# Design review: a minibinder for a DUF4440 domain-containing protein

Target, a DUF4440 domain-containing protein from Alphaproteobacteria: MSFTDRALAEIDGLHRVLQRWFRAEGERDPALVLAHFDPGYTMITTAGTLLTLDVFRAALPGFWGSRPGLVMEIGRETVIHASPGSAVLTYTERQHLNGAVTDRFSTVLMLDRGEAGPAWRHLQETMIA

Starting binder, 63 residues: MSRRALEEFARRLLRGLAFKDPEEGIRRVVLIGPLFSQFFPPEEARRLRRTLIRLLRERMRRR

A model of the two together, with the target as the first chain:
């Protein structure tokens, strides 16, 4: 599989890991989640706030089991630019929780780590009204 | 999200953060607060933050 094929698949893959984390399913080991991220990972939230990986790491234990029944549906994964070693992708995410539905449209920069799998380097998310 | 559901979520979050000192707990909530918008619309994220701080302040008053 090419790097871009792996990057497309990684979008849903990480969300399967996150969904299990929020639902308290499987192994309660933050390393299993954090392994998906480059050490320099940053994120711009739907509220326009820039966060670092350290902030995400600090919050992650508190999120274990915090959203039982959460469903995260990924769609429209698209590569919008690729270079040797990196790619920019977009995707949609629909979340279902307690009968409520929210949608976001997101852009991610991923880095090629070869056998270790793609790493999330930067994410920006926009809430779809 | 109902007030009851929001409080239950907030209590779960505080248990996961594991700080015993309410003052330290508030500092932790401020640190991670911007992440709440990853999982909540802005209005609900603000409600969660307020609820977390309120719960921690109640602990300070009961000592």
């Amino acid at each position: 599989m090419s790097f871009t094929d792996r990057a497309l698949a990684e979008i849903d893959g990480l969300h399967r890991v996150l969904q299990r984390w929020f639902r308290a399913e499987g192994e309660r080991d933050p390393a299993l989640v954090l392994a998906h991220f480059d050490p320099g990972y940053t994120m711009i939230t739907t509220a326009g706030t820039l966060l670092t990986l350290d902030v995400f790491r600090a919050a992650l234990p508190g999120f274990w089991g915090s959203r039982p029944g959460l469903v995260m549906e990924i769609g429209r994964e698209t590569v919008i630019h690729a270079s040797p070693g990196s790619a920019v992708l977009t995707y949609t995410e629909r979340q279902h929780l307690n009968g409520a539905v929210t949608d976001r449209f997101s852009t991610v920069l991923m880095l090629d780590r070869g056998e270790a799998g793609p790493a999330w380097r930067h994410l920006q998310e926009t809430m779809i009204a | 999200m109902s007030r009851r559901a929001l409080e239950e979520f907030a209590r779960r979050l505080l248990r996961g953060l594991a700080f015993k000192d309410p003052e330290e707990g508030i500092r932790r909530v401020v640190l991670i607060g911007p992440l709440f918008s990853q999982f909540f619309p802005p209005e609900e994220a603000r409600r969660l933050r307020r609820t977390l701080i309120r719960l921690l302040r109640e602990r300070m008053r009961r000592r």

The target site spans a helical stretch from Asp54 to Phe63, the loop after it, and neighbouring strands and loops. Every binding verdict here rests on scoring a predicted structure, so neither structures nor outcomes are measured. The starting binder, which has no reliable placement on the target, is the first working design. All changes are in the binder.

## 1. Positions 36 and 41

Upon changing phenylalanine 36 to isoleucine and proline 41 to phenylalanine, the complex is predicted to form less readily. Neither version docks reliably, so contacts cannot explain the drop.

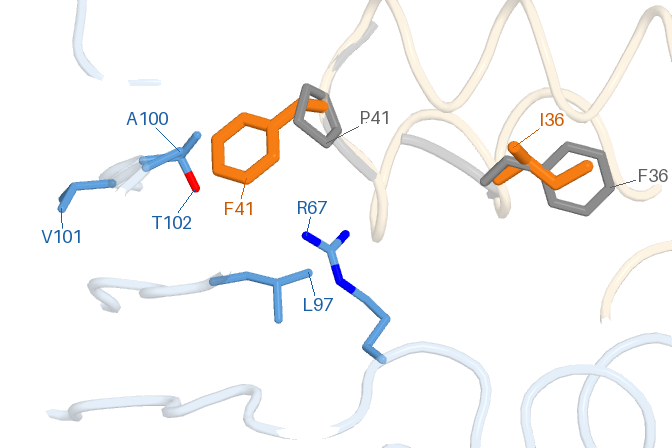
Positions 36 and 41 near target Arg67 and Leu97, with the old binder overlaid on the new pose (old side chains gray, new orange, target blue). The close-ups each come from a single predicted structure, whose polar contacts are dashed; a bond that most other predictions lack is treated as absent in the text.

## 2. Positions 12, 16, 32 and 39

By the model's reckoning, changing arginine 12 to glutamine, glycine 16 to methionine, isoleucine 32 to threonine and phenylalanine 39 to lysine gives a weaker binder. Placement stays uncertain, leaving no interface to interpret.

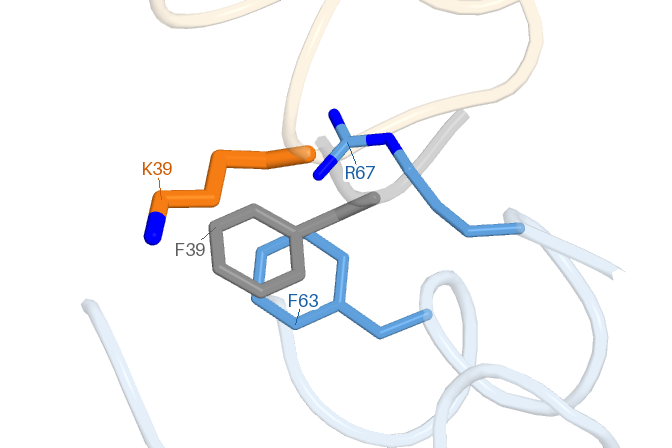
Phenylalanine 39 to lysine near target Phe63 and Arg67, old binder overlaid on the new pose.

## 3. Positions 28, 31, 35 and 39

For arginine 28 to glutamate, leucine 31 to isoleucine, leucine 35 to serine and phenylalanine 39 to glutamate, predicted binding is lower. The second helix becomes less hydrophobic, but without a settled pose the cause is unknown.

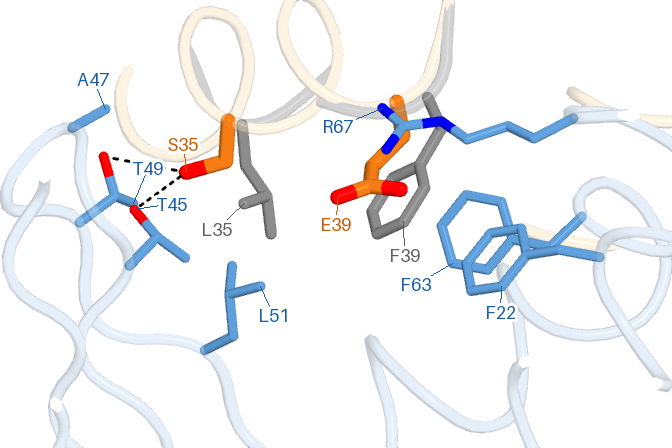
Glu39 and Ser35 near target Phe22, Leu51 and Phe63, old binder overlaid on the new pose.

## 4. Positions 13, 34, 38 and 39

Upon changing leucine 13 to valine, proline 34 to leucine, glutamine 38 to asparagine and phenylalanine 39 to tyrosine, the modelled complex forms far more readily. This becomes the working design, with all four changes carried forward.

A defined interface appears. Asn38 rests on the target's Thr45 and hydrogen-bonds to its Thr46 and Glu125, with a backbone bond to its Arg104. Tyr39 lies against the target's Phe22 and Phe63 and makes a backbone hydrogen bond with its Arg67. Leu34 meets the target's Thr49, while Val13 grazes its Ala58, Ala59 and Gly62. Removing proline may also steady the second helix, though no change can be credited alone.

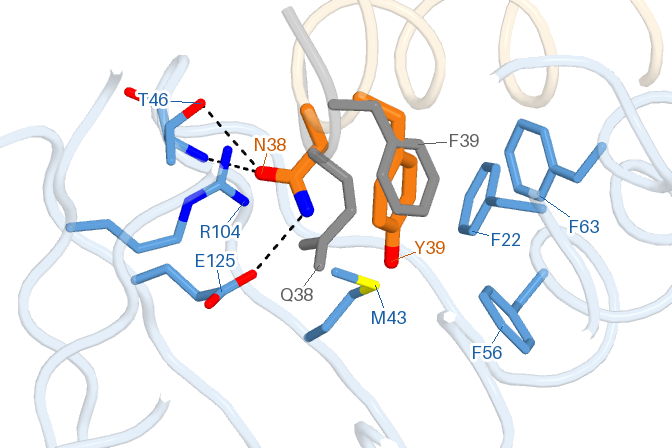
Glutamine 38 to asparagine and phenylalanine 39 to tyrosine, with target Phe22, Thr46, Phe63, Arg104 and Glu125.

## 5. Positions 13 and 38

The model rates valine 13 to phenylalanine with asparagine 38 to tyrosine a far weaker binder. Reliable docking disappears. A large ring probably cannot reproduce Asn38's bonds to the target's Thr46 and Glu125, and Phe13 may crowd the target helix.

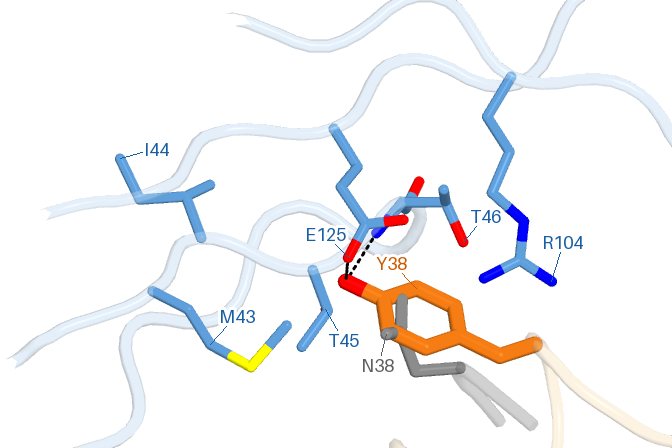
Asparagine 38 to tyrosine, with target Thr46, Arg104 and Glu125.

## 6. Positions 6, 10, 32 and 39

For leucine 6 to glutamine, alanine 10 to glycine, isoleucine 32 to valine and tyrosine 39 to phenylalanine, computed binding is much lower. Phe39 keeps the aromatic contacts but loses the bond with the target's Arg67. Val32 trades the target's Ala58 for its Val55, and the binder's Leu35 leaves the target's Met43. Positions 6 and 10 lie outside the interface, yet glutamine and glycine could destabilize the first helix.

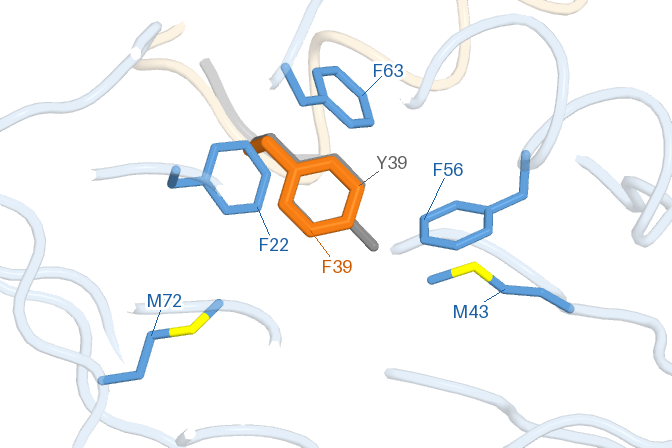
Tyrosine 39 to phenylalanine, with target Phe22, Phe56 and Phe63.

## 7. Positions 15 and 28

Upon changing arginine 15 to aspartate and arginine 28 to methionine, the complex is expected to form less readily. Met28 touches the target's Val55 but gives up the salt bridge to its Asp54. Position 15 has no lasting target contact, though its charge reversal could matter indirectly. Either change may be responsible.

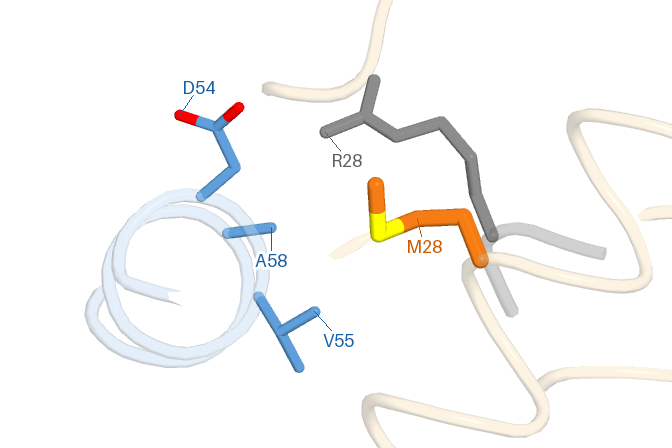
Arginine 28 to methionine, with target Asp54, Val55 and Ala58.

## 8. Positions 40 and 41

By the model's reckoning, phenylalanine 40 to leucine with proline 41 to glutamine binds far more weakly. The pose becomes uncertain. In the loop after the second helix, Phe40 normally covers the target's Phe63, Ser66 and Arg67, while Pro41 only brushes that arginine. Losing the broad ring, the proline's rigidity, or both could explain the result.

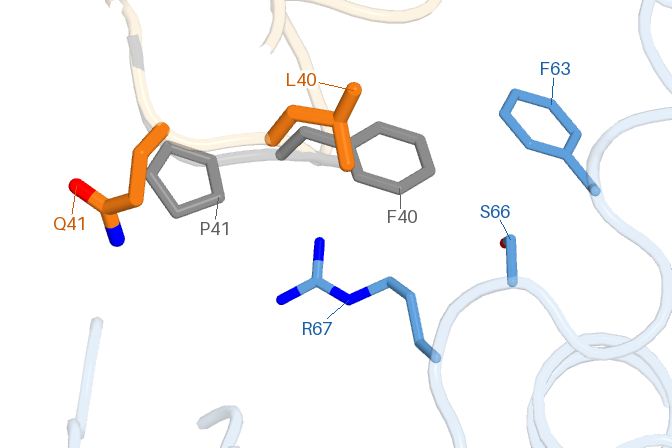
Phenylalanine 40 to leucine and proline 41 to glutamine, with target Phe63, Ser66 and Arg67.

## 9. Positions 14, 17, 37 and 57

For leucine 14 to valine, leucine 17 to isoleucine, serine 37 to threonine and arginine 57 to glutamate, predicted binding falls sharply. Only position 37 reaches the target, skimming its Thr46 and Ala47 before and after. The binder's Arg12 loses its hold on the target's Pro61 and Gly62, hinting at a shifted first helix, but the contacts explain little.

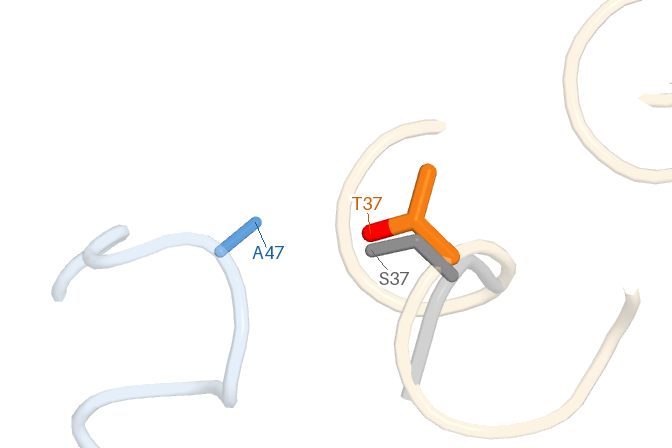
Serine 37 to threonine beside target Ala47.

## 10. Positions 12, 13, 38 and 39

Upon changing arginine 12 to methionine, valine 13 to serine, asparagine 38 to aspartate and tyrosine 39 to histidine, the modelled complex forms much less readily. Asp38 gains a salt bridge to the target's Arg104, but puts a negative charge beside its Glu125, formerly a hydrogen-bond partner. That may be a poor trade. His39 offers the target's phenylalanines a smaller, more polar ring, Met12 lacks arginine's bonds to the target backbone, and Ser13 no longer reaches the target's Gly62.

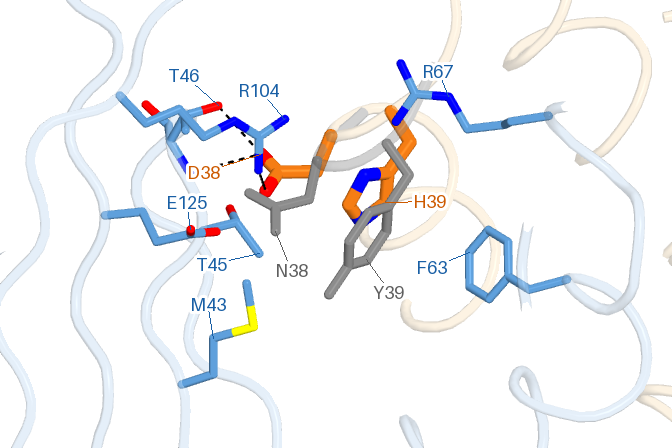
Asparagine 38 to aspartate and tyrosine 39 to histidine, with target Thr46, Phe63, Arg104 and Glu125.

## 11. Positions 9, 34, 35 and 38

The model judges the variant with phenylalanine 9 to isoleucine, leucine 34 to methionine, leucine 35 to proline and asparagine 38 to histidine far weaker. No dependable pose survives. Leu35 normally sits among the target's Met43, Leu51, Phe56 and Phe63, and proline could both vacate that patch and kink the helix. Asn38's bonding network and Phe9's contact with the target's Gly62, Phe63 and Ser66 are also at stake.

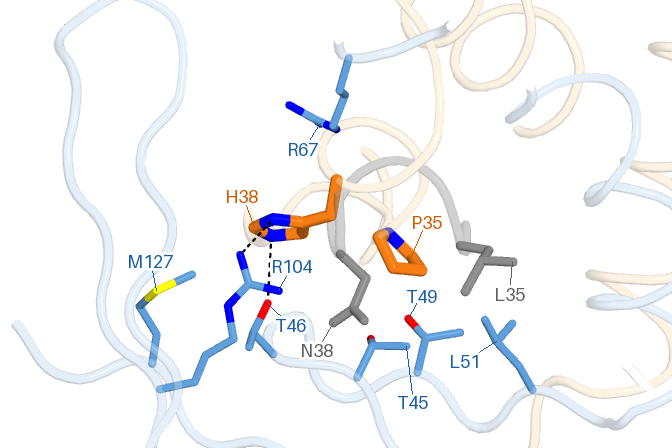
Asparagine 38 to histidine and leucine 35 to proline, with target Thr46, Leu51 and Arg104.

## 12. Positions 9, 12, 31 and 36

For phenylalanine 9 to lysine, arginine 12 to lysine, leucine 31 to asparagine and phenylalanine 36 to leucine, expected binding is far lower. Lys9 bonds to the backbone of the target's Ser66 but abandons its Gly62 and Phe63. Lys12 loses arginine's favorable contacts while staying near the target's like-charged Arg28. Asn31 still touches the target's Val55, and Leu36 its Phe63. Thinner nonpolar cover is a plausible cost.

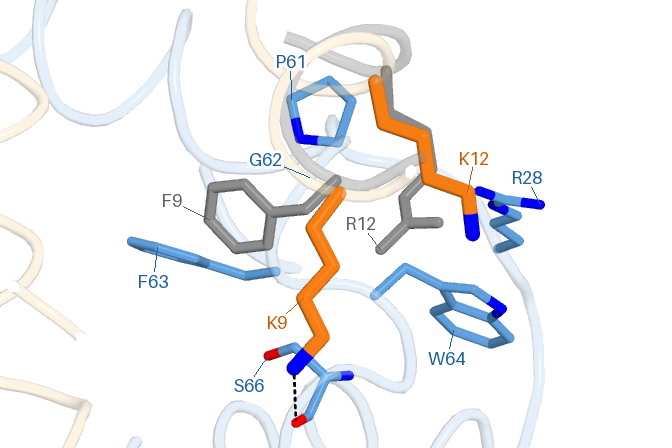
Arginine 12 and phenylalanine 9 to lysine, with target Arg28, Pro61, Phe63 and Ser66.

## 13. Positions 38 and 40

Upon changing asparagine 38 to tyrosine and phenylalanine 40 to glutamine, the complex is predicted to form far less readily. As in variant 5, Tyr38 coincides with uncertain docking, suggesting it fits the polar site poorly. Removing Phe40's ring from the target's Phe63 may contribute too.

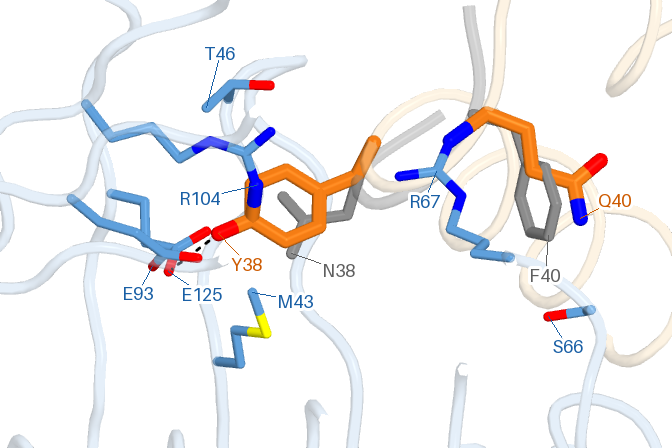
Asparagine 38 to tyrosine and phenylalanine 40 to glutamine, with target Thr46, Arg67 and Glu125.

## 14. Positions 14, 28, 37 and 39

By the model's reckoning, changing leucine 14 to isoleucine, arginine 28 to methionine, serine 37 to threonine and tyrosine 39 to phenylalanine gives about as good a binder. The working design stays unchanged.

Phe39 lies against the target's Phe22, Phe63 and Arg67, and Met28 against its Asp54 and Val55. Thr37 grazes the target's Ala47, and Ile14 stays outside the interface. Tyr39's hydroxyl, the binder Arg28's salt bridge and Arg12's bonds to the target's Pro61 and Gly62 all appear dispensable here. That shifts suspicion in variants 6, 7 and 9 toward their other changes.

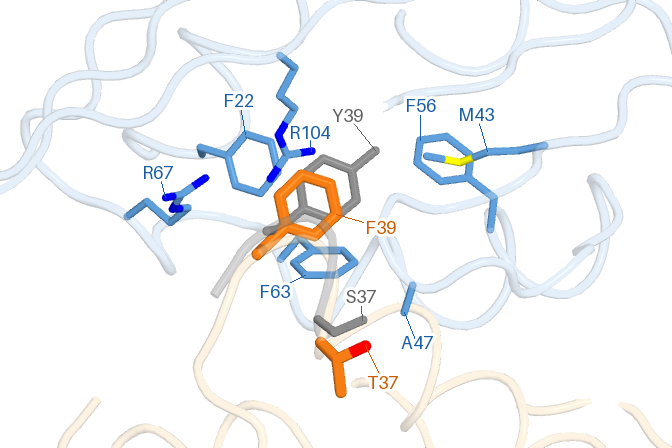
Tyrosine 39 to phenylalanine and serine 37 to threonine, with target Phe22, Ala47, Phe63 and Arg67.

## 15. Positions 12, 31, 36 and 39

For arginine 12 to histidine, leucine 31 to phenylalanine, phenylalanine 36 to methionine and tyrosine 39 to serine, modelled binding is much lower. The binder cannot be placed reliably. Ser39 and Met36 both remove rings from the target's Phe63, a likely cost, though His12 and Phe31 may share the blame.

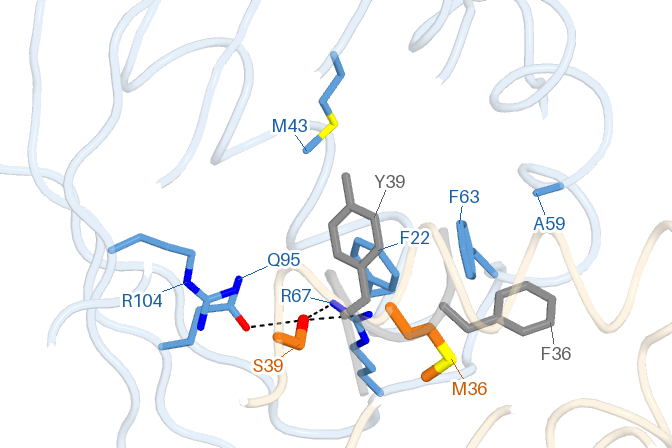
Tyrosine 39 to serine and phenylalanine 36 to methionine, with target Phe22 and Phe63.

## 16. Positions 12, 31, 35 and 36

Upon changing arginine 12 to leucine, leucine 31 to glutamate, leucine 35 to arginine and phenylalanine 36 to tyrosine, the computed complex forms far less readily. Docking is again uncertain. In the earlier pose, Arg35 would push a charge into the target's hydrophobic patch and Glu31 would approach its Asp54, both presumably unfavorable.

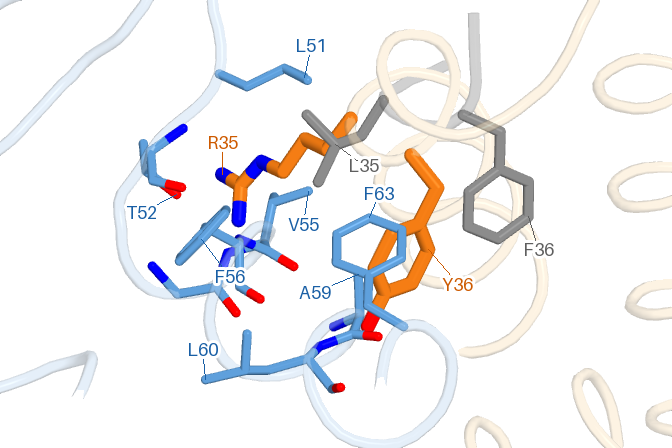
Leucine 35 to arginine and phenylalanine 36 to tyrosine near target Leu51, Phe56 and Phe63, overlaid on the earlier pose.

## 17. Positions 35 and 40

The model makes leucine 35 to tyrosine with phenylalanine 40 to histidine a far weaker binder. Tyr35 keeps leucine's partners and adds the target's Val55, but its bulk and hydroxyl may suit the patch poorly. His40 retains the target's Ser66 and Arg67 while losing its Phe63.

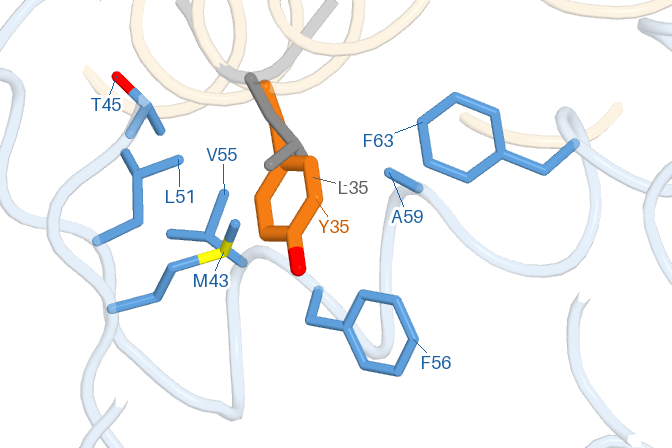
Leucine 35 to tyrosine, with target Met43, Leu51, Val55, Phe56 and Phe63.

## 18. Positions 31, 35, 36 and 40

For leucine 31 to glutamine, leucine 35 to phenylalanine, phenylalanine 36 to valine and phenylalanine 40 to asparagine, predicted binding drops steeply. Gln31 stays on the target's Val55, and Phe35 additionally reaches its Ala59. Val36 offers the target's Phe63 less surface, and Asn40 hardly reaches it. A larger residue at 35 apparently cannot replace the rings at 36 and 40.

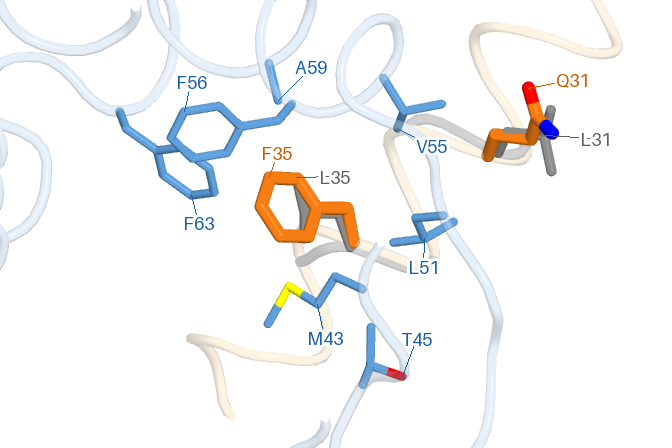
Leucine 35 to phenylalanine and leucine 31 to glutamine, with target Leu51, Val55, Ala59 and Phe63.

## 19. Positions 31 and 44

Upon changing leucine 31 to arginine and glutamate 44 to glutamine, the complex is predicted to form more readily. Both changes enter the working design.

Arg31 keeps leucine's contact with the target's Val55, while adding a hydrogen bond to its Thr52 and a salt bridge to its Asp54, which the binder's Arg28 relinquishes. Arginine's long stem and charged tip seem well matched to this boundary between nonpolar and acidic surface. The binder's Leu34 also gains the target's Leu51. Position 44, in the third helix, makes no lasting target contact, so Arg31 is the likelier cause, though it is not tested alone.

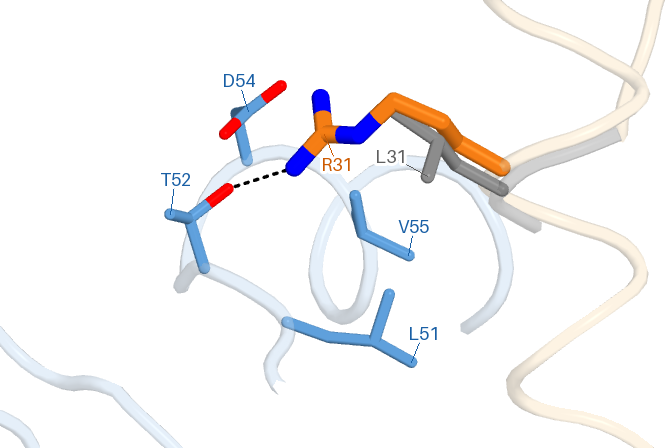
Leucine 31 to arginine, with target Leu51, Thr52, Asp54 and Val55.

## The resulting design

Variant 19 is the best overall, with a confidently modelled interface and far stronger predicted binding than the start. It carries Val13, Arg31, Leu34, Asn38, Tyr39 and Gln44.

Final binder: MSRRALEEFARRVLRGLAFKDPEEGIRRVVRIGLLFSNYFPPEQARRLRRTLIRLLRERMRRR

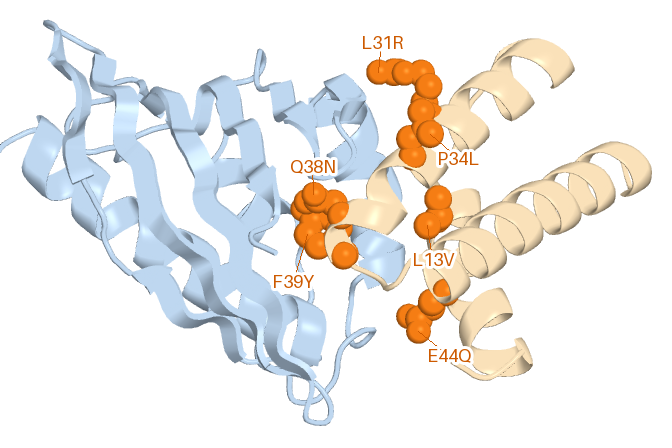
The whole complex, target pale blue and binder pale orange, with side chains that differ from the start as orange spheres.

## What this target wants

The predictions favor a hydrophobic face built around the binder's second helix. Leu35 fills the patch formed by the target's Met43, Leu51, Val55, Phe56 and Phe63. Aromatic side chains at binder positions 9, 36, 39 and 40 surround the target's Phe63, and either tyrosine or phenylalanine can serve at 39. Val13, Ile32 and Leu34 add aliphatic contacts alongside.

At the edges, they favor specific polar partners: a compact, neutral Asn38 for the target's Thr46 and Glu125, and Arg31 for its Thr52 and Asp54. The binder's Arg12 lies along the target's Pro61 and Gly62 and bonds to the backbone of its Trp64.

They disfavor proline, charge or aromatic bulk at 35, rings or an acid at 38, and smaller or more polar replacements for the aromatic cluster. Changes away from the interface may also be costly. Since every variant combines changes, these preferences remain inferences from predicted complexes.